# Designing a nanobody against a Streptomyces peptidase inhibitor

The target, a peptidase inhibitor from Streptomyces: MRMRLFALLGATLIATLPLTTQTASAATRCASGKICTWQKADFGGTKHTYGKDNGCYPRSGRSVSNQSGKLITVYKDASCYGSHFDIKPGHYSDKTPWPVKSMAVWG

The starting nanobody, numbered sequentially along its chain: QVQLQESGGGLVQAGGSLRLSCAASGSAIPDLIVGWYRQAPGKQREFVAISRGGSTNYAGSVKGRFTISRDNAKNTVYLQMNSLEPEDTAVYYCNVREGTGDYWGQGTQVTVSA

Predicted structure:
Amino acid sequence: MRMRLFALLGATLIATLPLTTQTASAATRCASGKICTWQKADFGGTKHTYGKDNGCYPRSGRSVSNQSGKLITVYKDASCYGSHFDIKPGHYSDKTPWPVKSMAVWG
Amino acid sequence: QVQLQESGGGLVQAGGSLRLSCAASGSAIPDLIVGWYRQAPGKQREFVAISRGGSTNYAGSVKGRFTISRDNAKNTVYLQMNSLEPEDTAVYYCNVREGTGDYWGQGTQVTVSA
């Protein structure tokens, strides 16, 4: 799934899921040292803010910003197993492939 | 296809120690997320420990008492369990993720008597 390049017409501008002005805004909306999740994609709905202590946590969301300075892994299932992907320090996902149910913070 | 075999479970008195092993075959584990989970009768399976590339995470209830480690040459994951208490009684399972695969061992019983 490559959302960055599926849009070939003027209306299909989502090419790379790249760093844009909105990318900077999403990073700014999550304070340095924190990890933020939102109920909805595109950083919408209820926001939760977490610290950066290492661990496996029951955390949910459809968009996630990782400003912790640490690698995190988000999981489709509780208890940090099953389908997952990483979000590097300083990076984010504006729409996870599935609802996140747990998160590992690595140190 | 990864295959996992746990061993090292048994009966131990509170305060004692056990070391669980999980031998993996079918794939090398050094780059994989590996973990230990446990399930007591009538309860949901719960997270115990996971490891990735030298980093580790533990459930709060076992932090400081349990240590996950691995021996890449033997393709084996370990769980050292110290200061065991009766509430640690459960079947312990190892878990490995490779690509889209989610692999579990058969489990090994740990019973901690008061």
């Amino acid at each position: 799934m490559r959302m960055r390049l599926f849009a070939l017409l003027g209306a299909t501008l989502i090419a790379t899921l790249p760093l844009t002005t909105q990318t900077a805004s999403a990073a700014t909306r999550c304070a340095s040292g924190k990890i933020c999740t939102w109920q909805k994609a595109d950083f919408g709905g209820t926001k939760h803010t977490y610290g950066k202590d290492n661990g496996c946590y029951p955390r949910s969301g459809r968009s996630v910003s990782n400003q912790s300075g640490k690698l995190i892994t988000v999981y489709k299932d509780a208890s940090c197993y099953g389908s997952h992907f990483d979000i590097k320090p300083g990076h984010y996902s504006d729409k996870t492939p599935w609802p996140v149910k747990s998160m590992a913070v690595w140190g | 296809q990864v295959q996992l075999q746990e061993s090292g479970g048994g009966l131990v008195q509170a305060g004692g120690s056990l070391r669980l092993s999980c031998a993996a075959s079918g794939s090398a584990i050094p780059d994989l997320i590996v973990g230990w989970y446990r399930q007591a009768p009538g309860k949901q399976r719960e997270f115990v420990a996971i490891s990735r590339g030298g980093s580790t995470n533990y459930a709060g209830s076992v932090k400081g008492r349990f240590t996950i480690s691995r021996d890449n040459a033997k393709n084996t994951v370990y769980l050292q369990m110290n200061s065991l208490e009766p509430e640690d009684t459960a079947v312990y399972y190892c878990n490995v993720r490779e690509g889209t695969g989610d692999y579990w061992g058969q489990g090994t019983q740990v019973t901690v008597s008061a």

Every structure and effect described here rests on computational prediction rather than measurement.

## N57R and N95V

The binder's Asn57, in CDR2, hydrogen-bonds to the backbone of target Gly55 and Val105 and rests against Gly55 and Trp106. Its Asn95, in CDR3, grazes target Tyr81. Is the pairing of N57R and N95V harmful or helpful?

Harmful, according to the prediction, so the starting sequence remains the working design. The variant has no reliably modelled pose. Arginine may be too long for a site so near the target's backbone, but the valine could also be responsible.

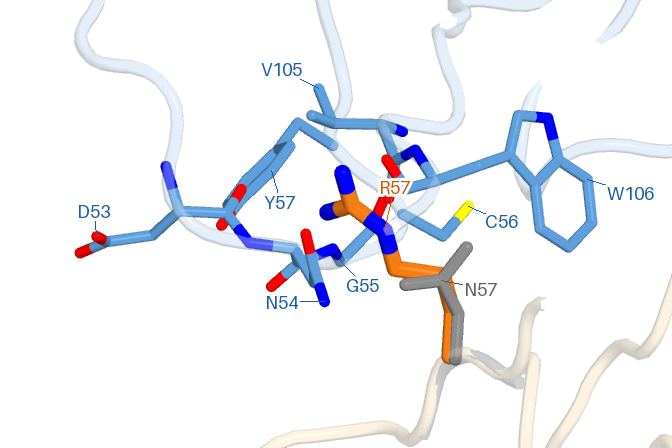
N57R, laid onto the earlier design's pose near target Gly55, Val105 and Trp106, with the old side chain gray, the new one orange and target residues blue. The close-ups each come from a single predicted structure, whose polar contacts are dashed; the discussion ignores those that don't recur across predictions.

## N57Y and D102M

Here the binder's Asn57 becomes tyrosine, and its Asp102, a CDR3 residue that brushes target Tyr81 and Gly82, becomes methionine. True or false: this variant and the working design bind about equally?

False; the variant is predicted to bind worse and is set aside. Again its position on the target is uncertain. A bulky ring may fit poorly where asparagine meets the target's backbone, though the changes cannot be judged separately.

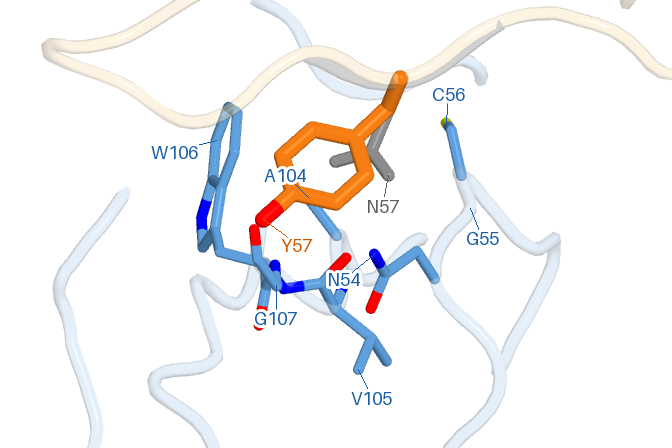
N57Y, laid onto the earlier design's pose near target Gly55, Val105 and Trp106.

## I33Q and R97Q

The binder's Ile33, in CDR1, lies against target His84. Its Arg97, in CDR3, contacts His84 and Gly82 and hydrogen-bonds to the Gly82 backbone. With glutamine at both positions, is the variant a poorer binder?

No, it is predicted to be a far better one, and it becomes the working design. Gln33 hydrogen-bonds to target Tyr75 and the Cys80 backbone while nestling against Tyr75 and Trp106. Gln97 keeps the bond to Gly82 and now leans on Tyr81. Glutamine can both donate and accept hydrogen bonds, which plausibly suits this mix of aromatic rings and exposed backbone. The gain belongs to the pair of changes.

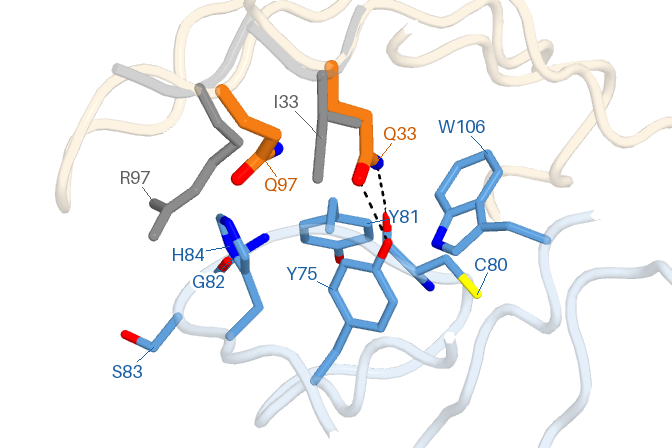
I33Q and R97Q among target Tyr75, Cys80, Tyr81, Gly82, His84 and Trp106.

## S51N and N57D

The binder's Ser51, in CDR2, only skims target Trp106. Its Asn57 now sits against target Asn54 and Gly55, still bonded to the Gly55 and Val105 backbone. Would S51N with N57D make binding weaker or stronger?

Much weaker, the prediction says, and neither change is kept. Asn51 remains marginal, while Asp57 loses the backbone bonds and touches only Gly55. Aspartate lacks asparagine's donor group, and a negative charge near backbone carbonyls may be costly. An effect of Asn51 on the loop is also possible.

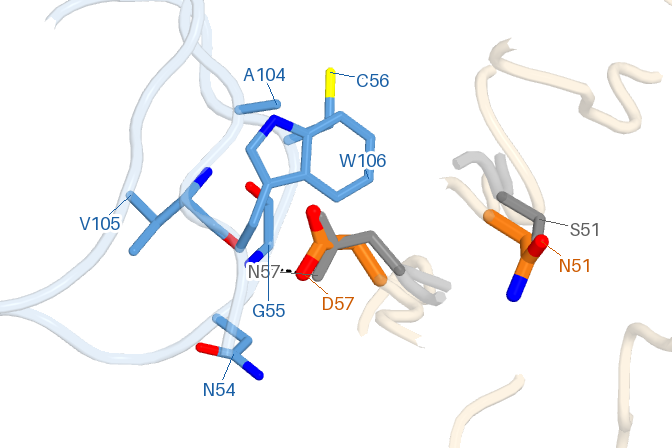
N57D and S51N near target Asn54, Gly55, Val105 and Trp106.

## Q33M and S55P

The binder's Gln33 bonds to target Tyr75 and Cys80. Its Ser55, in CDR2, rests on target Trp106 and hydrogen-bonds to the Gly107 backbone. If Q33M and S55P were made, would binding suffer?

Yes, predicted binding suffers badly, and the working design stays. Met33 touches target His84 and Trp106 without hydrogen bonding, and Pro55 hardly reaches Trp106 or Gly107. The binder's Gln97 also shifts from target Tyr81 and Gly82 to Tyr75. Losing polar anchors in two loops at once probably explains the drop.

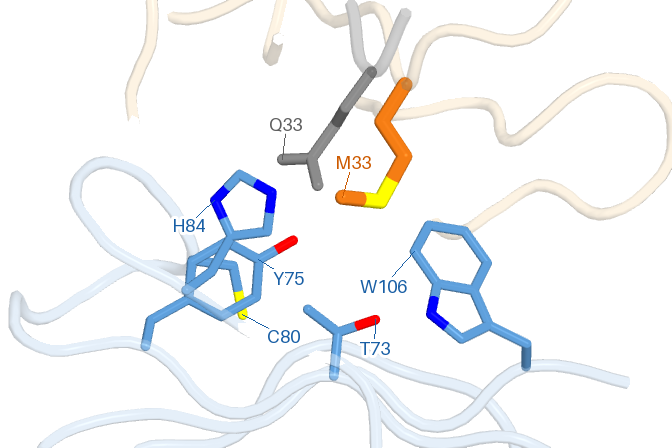
Q33M beside target Tyr75, Cys80, His84 and Trp106.

## G99T

The binder's Gly99, in CDR3, makes only glancing contact with target His84. Is G99T harmful or helpful?

Neither, apparently: predicted binding is about the same, and glycine stays. Threonine comes no more firmly into contact with His84, which suggests that this position lies at the rim of the interface, with room for a small side chain.

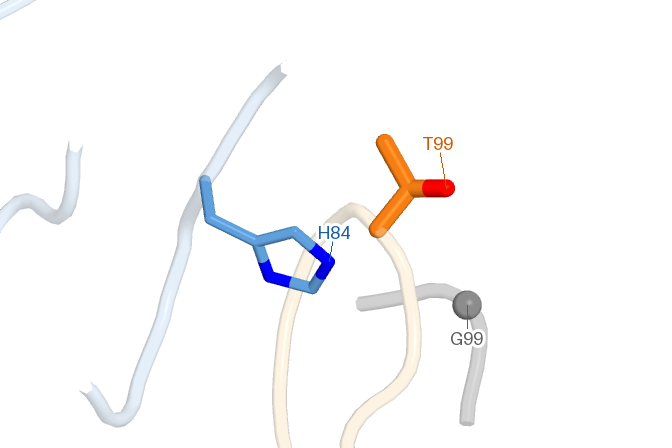
G99T near target His84.

## S55I

This change puts isoleucine in place of the binder's Ser55, which touches target Trp106 and bonds to Gly107. True or false: the variant binds about as well as the working design?

False; it is predicted to bind worse and is dropped. Ile55 lies against Trp106 and Gly107, but the hydrogen bond is gone. In CDR3, the binder's Gln97 trades its bond to target Gly82 for one to His84. Hydrophobic contact seems a poor substitute for serine's small polar side chain.

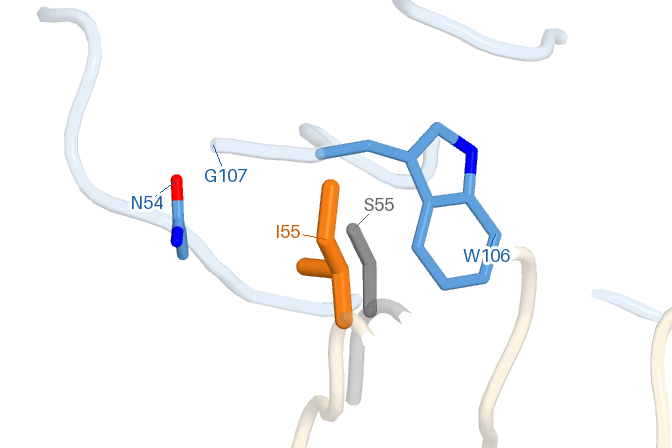
S55I beside target Trp106 and Gly107.

## R52H and G99E

The binder's Arg52, in CDR2, forms a salt bridge with target Asp86, hydrogen-bonds to Thr73 and lies along Trp106. Its Gly99 is at the edge, by target His84. Is a variant with R52H and G99E a poorer binder?

Yes, a far poorer one in the prediction, so it is not adopted. His52 still touches Trp106 and hydrogen-bonds to Asp86, but the salt bridge and the Thr73 bond disappear, as does the bond from binder Ser55 to target Gly107. Glu99 gains a backbone-to-backbone bond with His84. Histidine's shorter reach and mostly neutral ring are likely causes, although the glutamate may contribute.

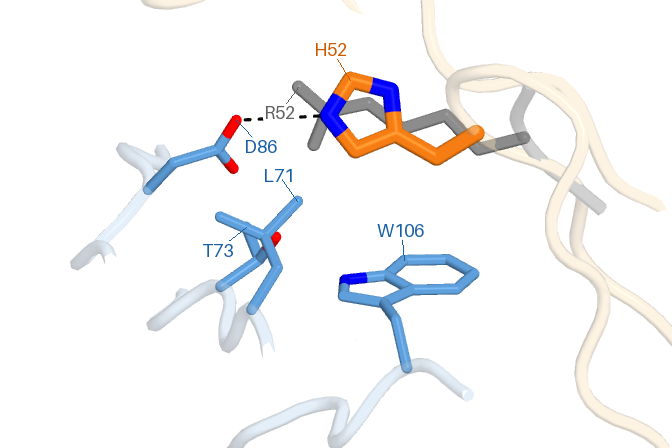
R52H among target Thr73, Asp86 and Trp106.

## I50V

The binder's Ile50, in CDR2, presses against target Trp106. Would shortening it to valine make binding weaker or stronger?

Far weaker, by prediction, and isoleucine stays. Val50 still touches Trp106, and binder Gln97 even gains a bond to target His84, so the contacts do not explain the size of the loss. Perhaps the missing carbon leaves a gap in a closely fitted hydrophobic patch.

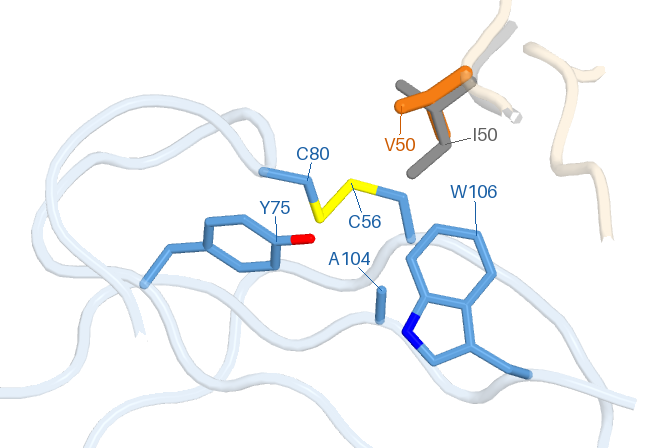
I50V near target Tyr75, Cys80 and Trp106.

## I50Y and S55Y

The binder's Ile50 and Ser55 both touch target Trp106, and Ser55 also bonds to Gly107. If both became tyrosine, would binding suffer?

Yes, severely in the prediction, and the variant is discarded. No dependable pose emerges. Aromatic rings can stack well with tryptophan, but two large additions may simply crowd this site.

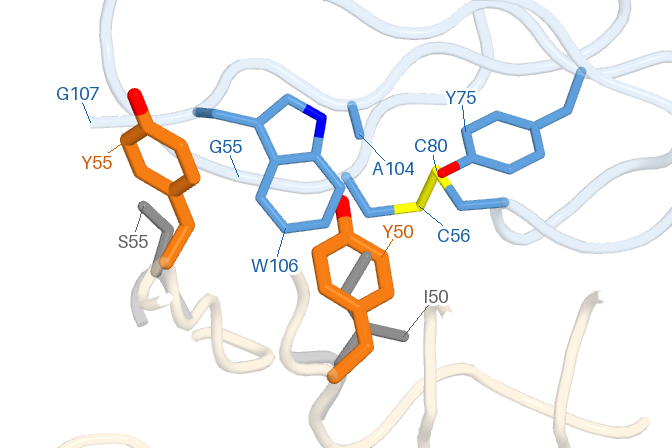
I50Y and S55Y near target Cys56, Trp106 and Gly107.

## Q33M

This time only the binder's Gln33 changes, the residue that bonds to target Tyr75 and Cys80 and contacts Trp106. Is Q33M harmful or helpful?

Harmful, as modelled, though less so than together with S55P, and glutamine is retained. Met33 touches target Thr73 and Trp106 but forms no hydrogen bonds. Binder Gln97 takes over the bonds to Tyr75 and Cys80, abandoning Tyr81 and Gly82. Methionine is similar in length to glutamine, so the amide is probably what matters at position 33.

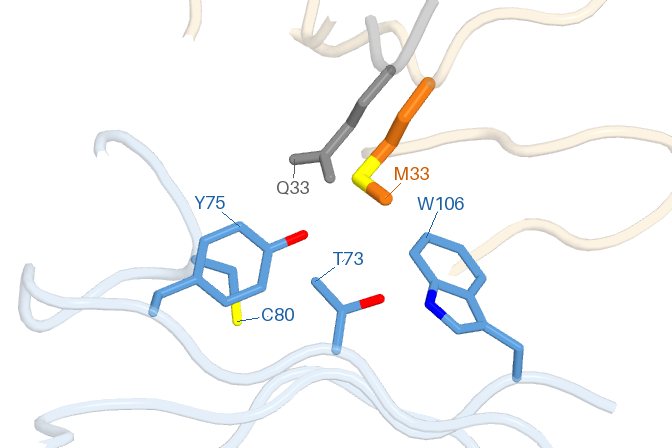
Q33M among target Thr73, Tyr75, Cys80 and Trp106.

## D102S

The binder's Asp102 only brushes target Tyr81 and Gly82. True or false: with serine there, binding is about the same?

False; the variant is predicted to bind better and becomes the working design, now carrying I33Q, R97Q and D102S. Ser102 is just as peripheral, so no new contact accounts for the gain. Removing a charge with no partner on the target may help, or serine may suit the shape of CDR3.

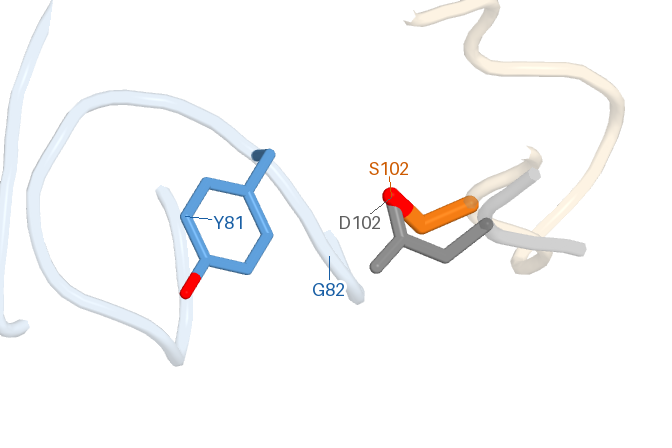
D102S near target Tyr81 and Gly82.

## N57L

The binder's Asn57 touches target Asn54 and Gly55 and bonds to the Gly55 and Val105 backbone. Is the N57L variant a poorer binder than the working design?

No, it is predicted to be an equivalent one, and asparagine stays. Leu57 gives up the hydrogen bonds but spreads across target Asn54, Gly55, Ala104 and Trp106. Leucine is uncharged and close to asparagine in shape, so the added packing may offset the lost bonds.

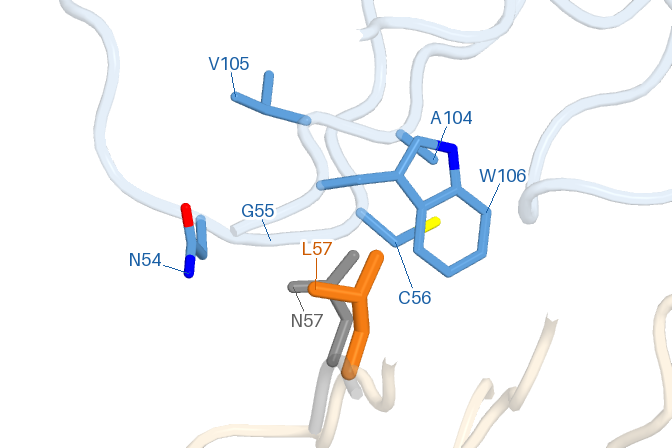
N57L among target Asn54, Gly55, Ala104 and Trp106.

## N57L and T100S

Leucine again replaces the binder's backbone-bonding Asn57, while serine replaces its Thr100, a CDR3 residue that grazes target Gly82 and Ser83. Would this variant bind more weakly or more strongly?

Probably neither; the predictions are roughly equal, and the working design is unchanged. Leu57 packs as before and also reaches target Val105, while Ser100 stays at the fringe. Since N57L alone is neutral, threonine's methyl group appears to matter little.

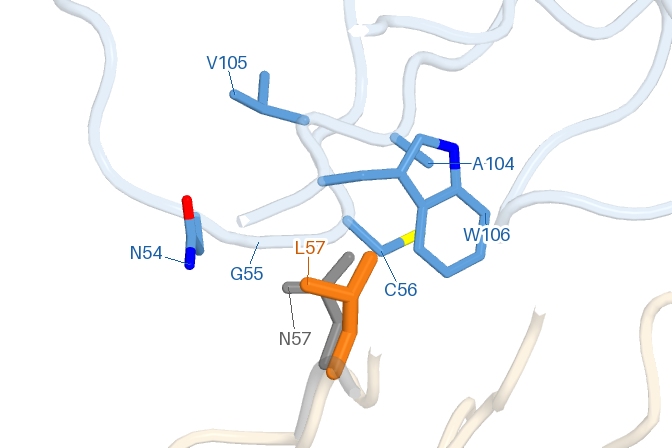
N57L beside target Asn54, Gly55, Ala104, Val105 and Trp106.

## S55T

The binder's Ser55 rests on target Trp106 and bonds to the Gly107 backbone. If it became threonine, which also carries a hydroxyl, would binding suffer?

Yes, binding is expected to suffer, so serine remains. Thr55 contacts Trp106 and Gly107 without making the hydrogen bond. Its extra methyl group may turn the hydroxyl away. As with isoleucine, a branched side chain seems to gain contact at the expense of that bond.

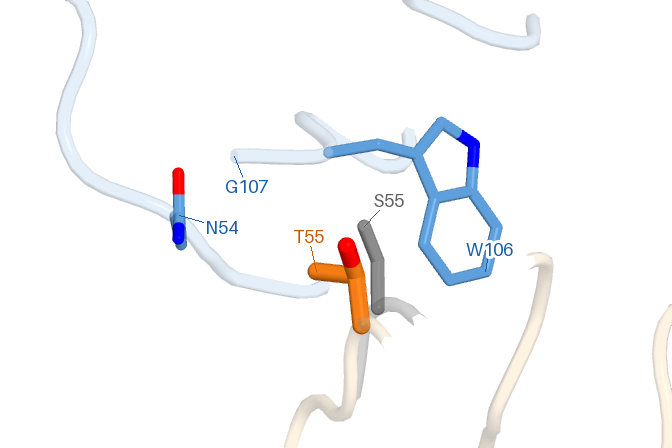
S55T beside target Trp106 and Gly107.

## S55T and G101R

Threonine again replaces the binder's Ser55, the partner of target Gly107, and arginine replaces its Gly101, a CDR3 residue with no consistent target contact. Is the combination harmful or helpful?

Harmful, the prediction indicates, and it is not kept. Thr55 again lacks the bond to Gly107, and Arg101 finds no lasting partner. The result resembles S55T alone, so the arginine seems to add little either way.

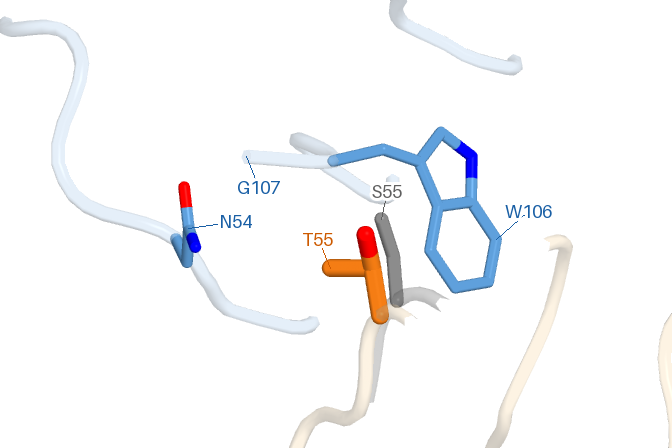
S55T near target Asn54, Trp106 and Gly107.

## I50V and R52Y

The binder's Ile50 and Arg52 both lie against target Trp106, and Arg52 also holds Thr73 and Asp86. True or false: a variant with I50V and R52Y binds about as well as the working design?

False; it is predicted to bind far worse and is set aside. Both new residues touch Trp106, and Tyr52 contacts and hydrogen-bonds to Asp86, but the salt bridge and Thr73 bond are lost. That is plausibly costly, yet I50V alone causes a large drop, so tyrosine's share is unknown.

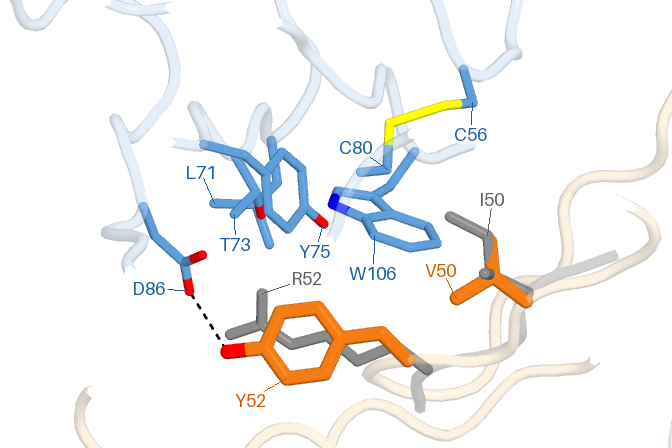
R52Y and I50V among target Thr73, Tyr75, Asp86 and Trp106.

## S51R and S102M

The binder's Ser51 skims target Trp106, and its Ser102 skims Tyr81 and Gly82. With S51R and S102M, is the variant a poorer binder?

Yes, much poorer by prediction, and both serines stay. Arg51 makes no stable contact with the target, while Met102 settles against Tyr81 and Gly82. These contacts do not explain the loss. Either larger side chain might disturb its own loop.

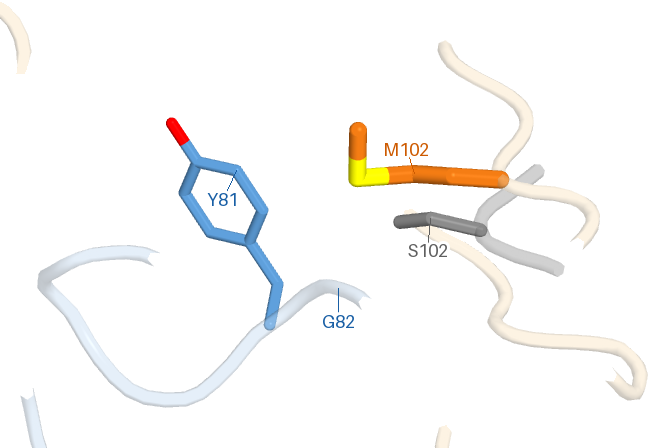
S102M beside target Tyr81 and Gly82.

## N95I and Q97F

The binder's Asn95 grazes target Tyr81, while its Gln97 leans on Tyr81 and bonds to the Gly82 backbone. Would N95I with Q97F make binding weaker or stronger?

Far weaker, as computed, and the working design stands. Ile95 now contacts Tyr81, but Phe97 lies against target His84 and makes no bond to Gly82. Binder Gln33 also loses its bond to target Cys80. The hydrophobic pair appears to disrupt the polar network along this target loop, though neither change is isolated.

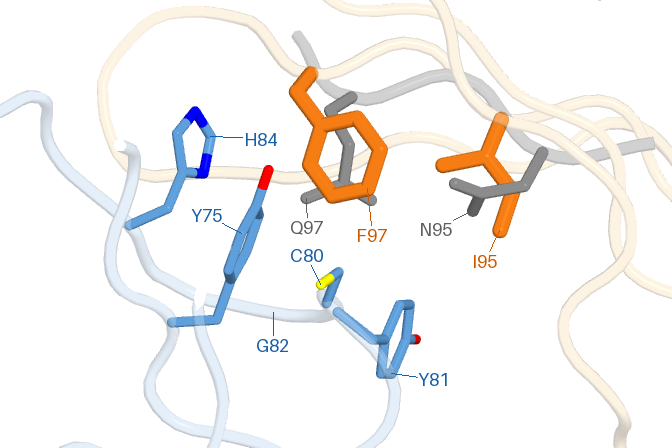
Q97F and N95I near target Cys80, Tyr81, Gly82 and His84.

## The resulting design

The best design overall carries I33Q, R97Q and D102S. It is predicted to bind far better than the starting nanobody, with a confidently modelled interface.

Its sequence: QVQLQESGGGLVQAGGSLRLSCAASGSAIPDLQVGWYRQAPGKQREFVAISRGGSTNYAGSVKGRFTISRDNAKNTVYLQMNSLEPEDTAVYYCNVQEGTGSYWGQGTQVTVSA

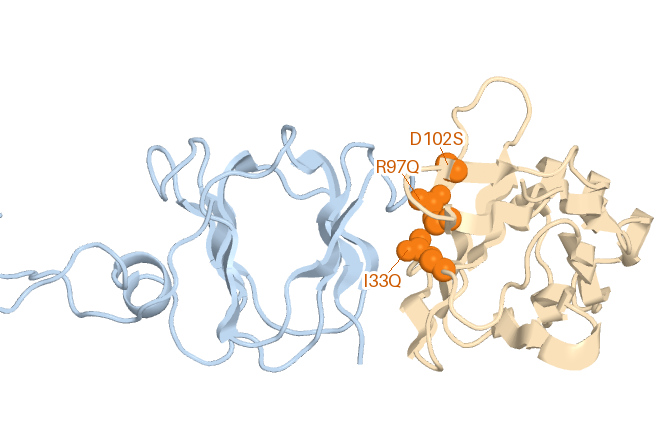
The whole final complex, with the target pale blue, the binder pale orange and side chains that differ from the start as orange spheres.

## What this target wants from a binder

The predictions favor a close fit around target Trp106, which the binder's Gln33, Ile50, Arg52 and Ser55 all touch. Position 50 appears to need isoleucine's full size, and position 55 a small serine that can bond to target Gly107. Arginine is favored at 52, where it reaches target Thr73 and Asp86, although its replacements appear only alongside other changes. Position 57 accepts a medium-sized, uncharged residue, either asparagine or leucine.

Along the target's loop from Ser79 to Gly82, the predictions favor hydrogen bonds to the backbone. The binder's Gln33 bonds to Cys80 and to nearby Tyr75, and its Gln97 bonds to Gly82. The binder's framework joins in too, though it is never varied: Tyr37 bonds to target Ser79 and Cys80, Tyr37 and Trp104 flank target Tyr81, and Phe47 rests on target Cys56. At the binder's edge, serine is preferred to aspartate at 102, and small substitutions at 99 and 100 make little difference.

The predictions argue against trimming binder Ile50, putting branched side chains at 55, or exchanging the amide at 33 for a hydrophobic group. With less certainty, because the evidence comes from paired changes, they also discourage charged or bulky residues at 57, larger residues at 51, methionine at 102 and hydrophobic replacements at 95 and 97.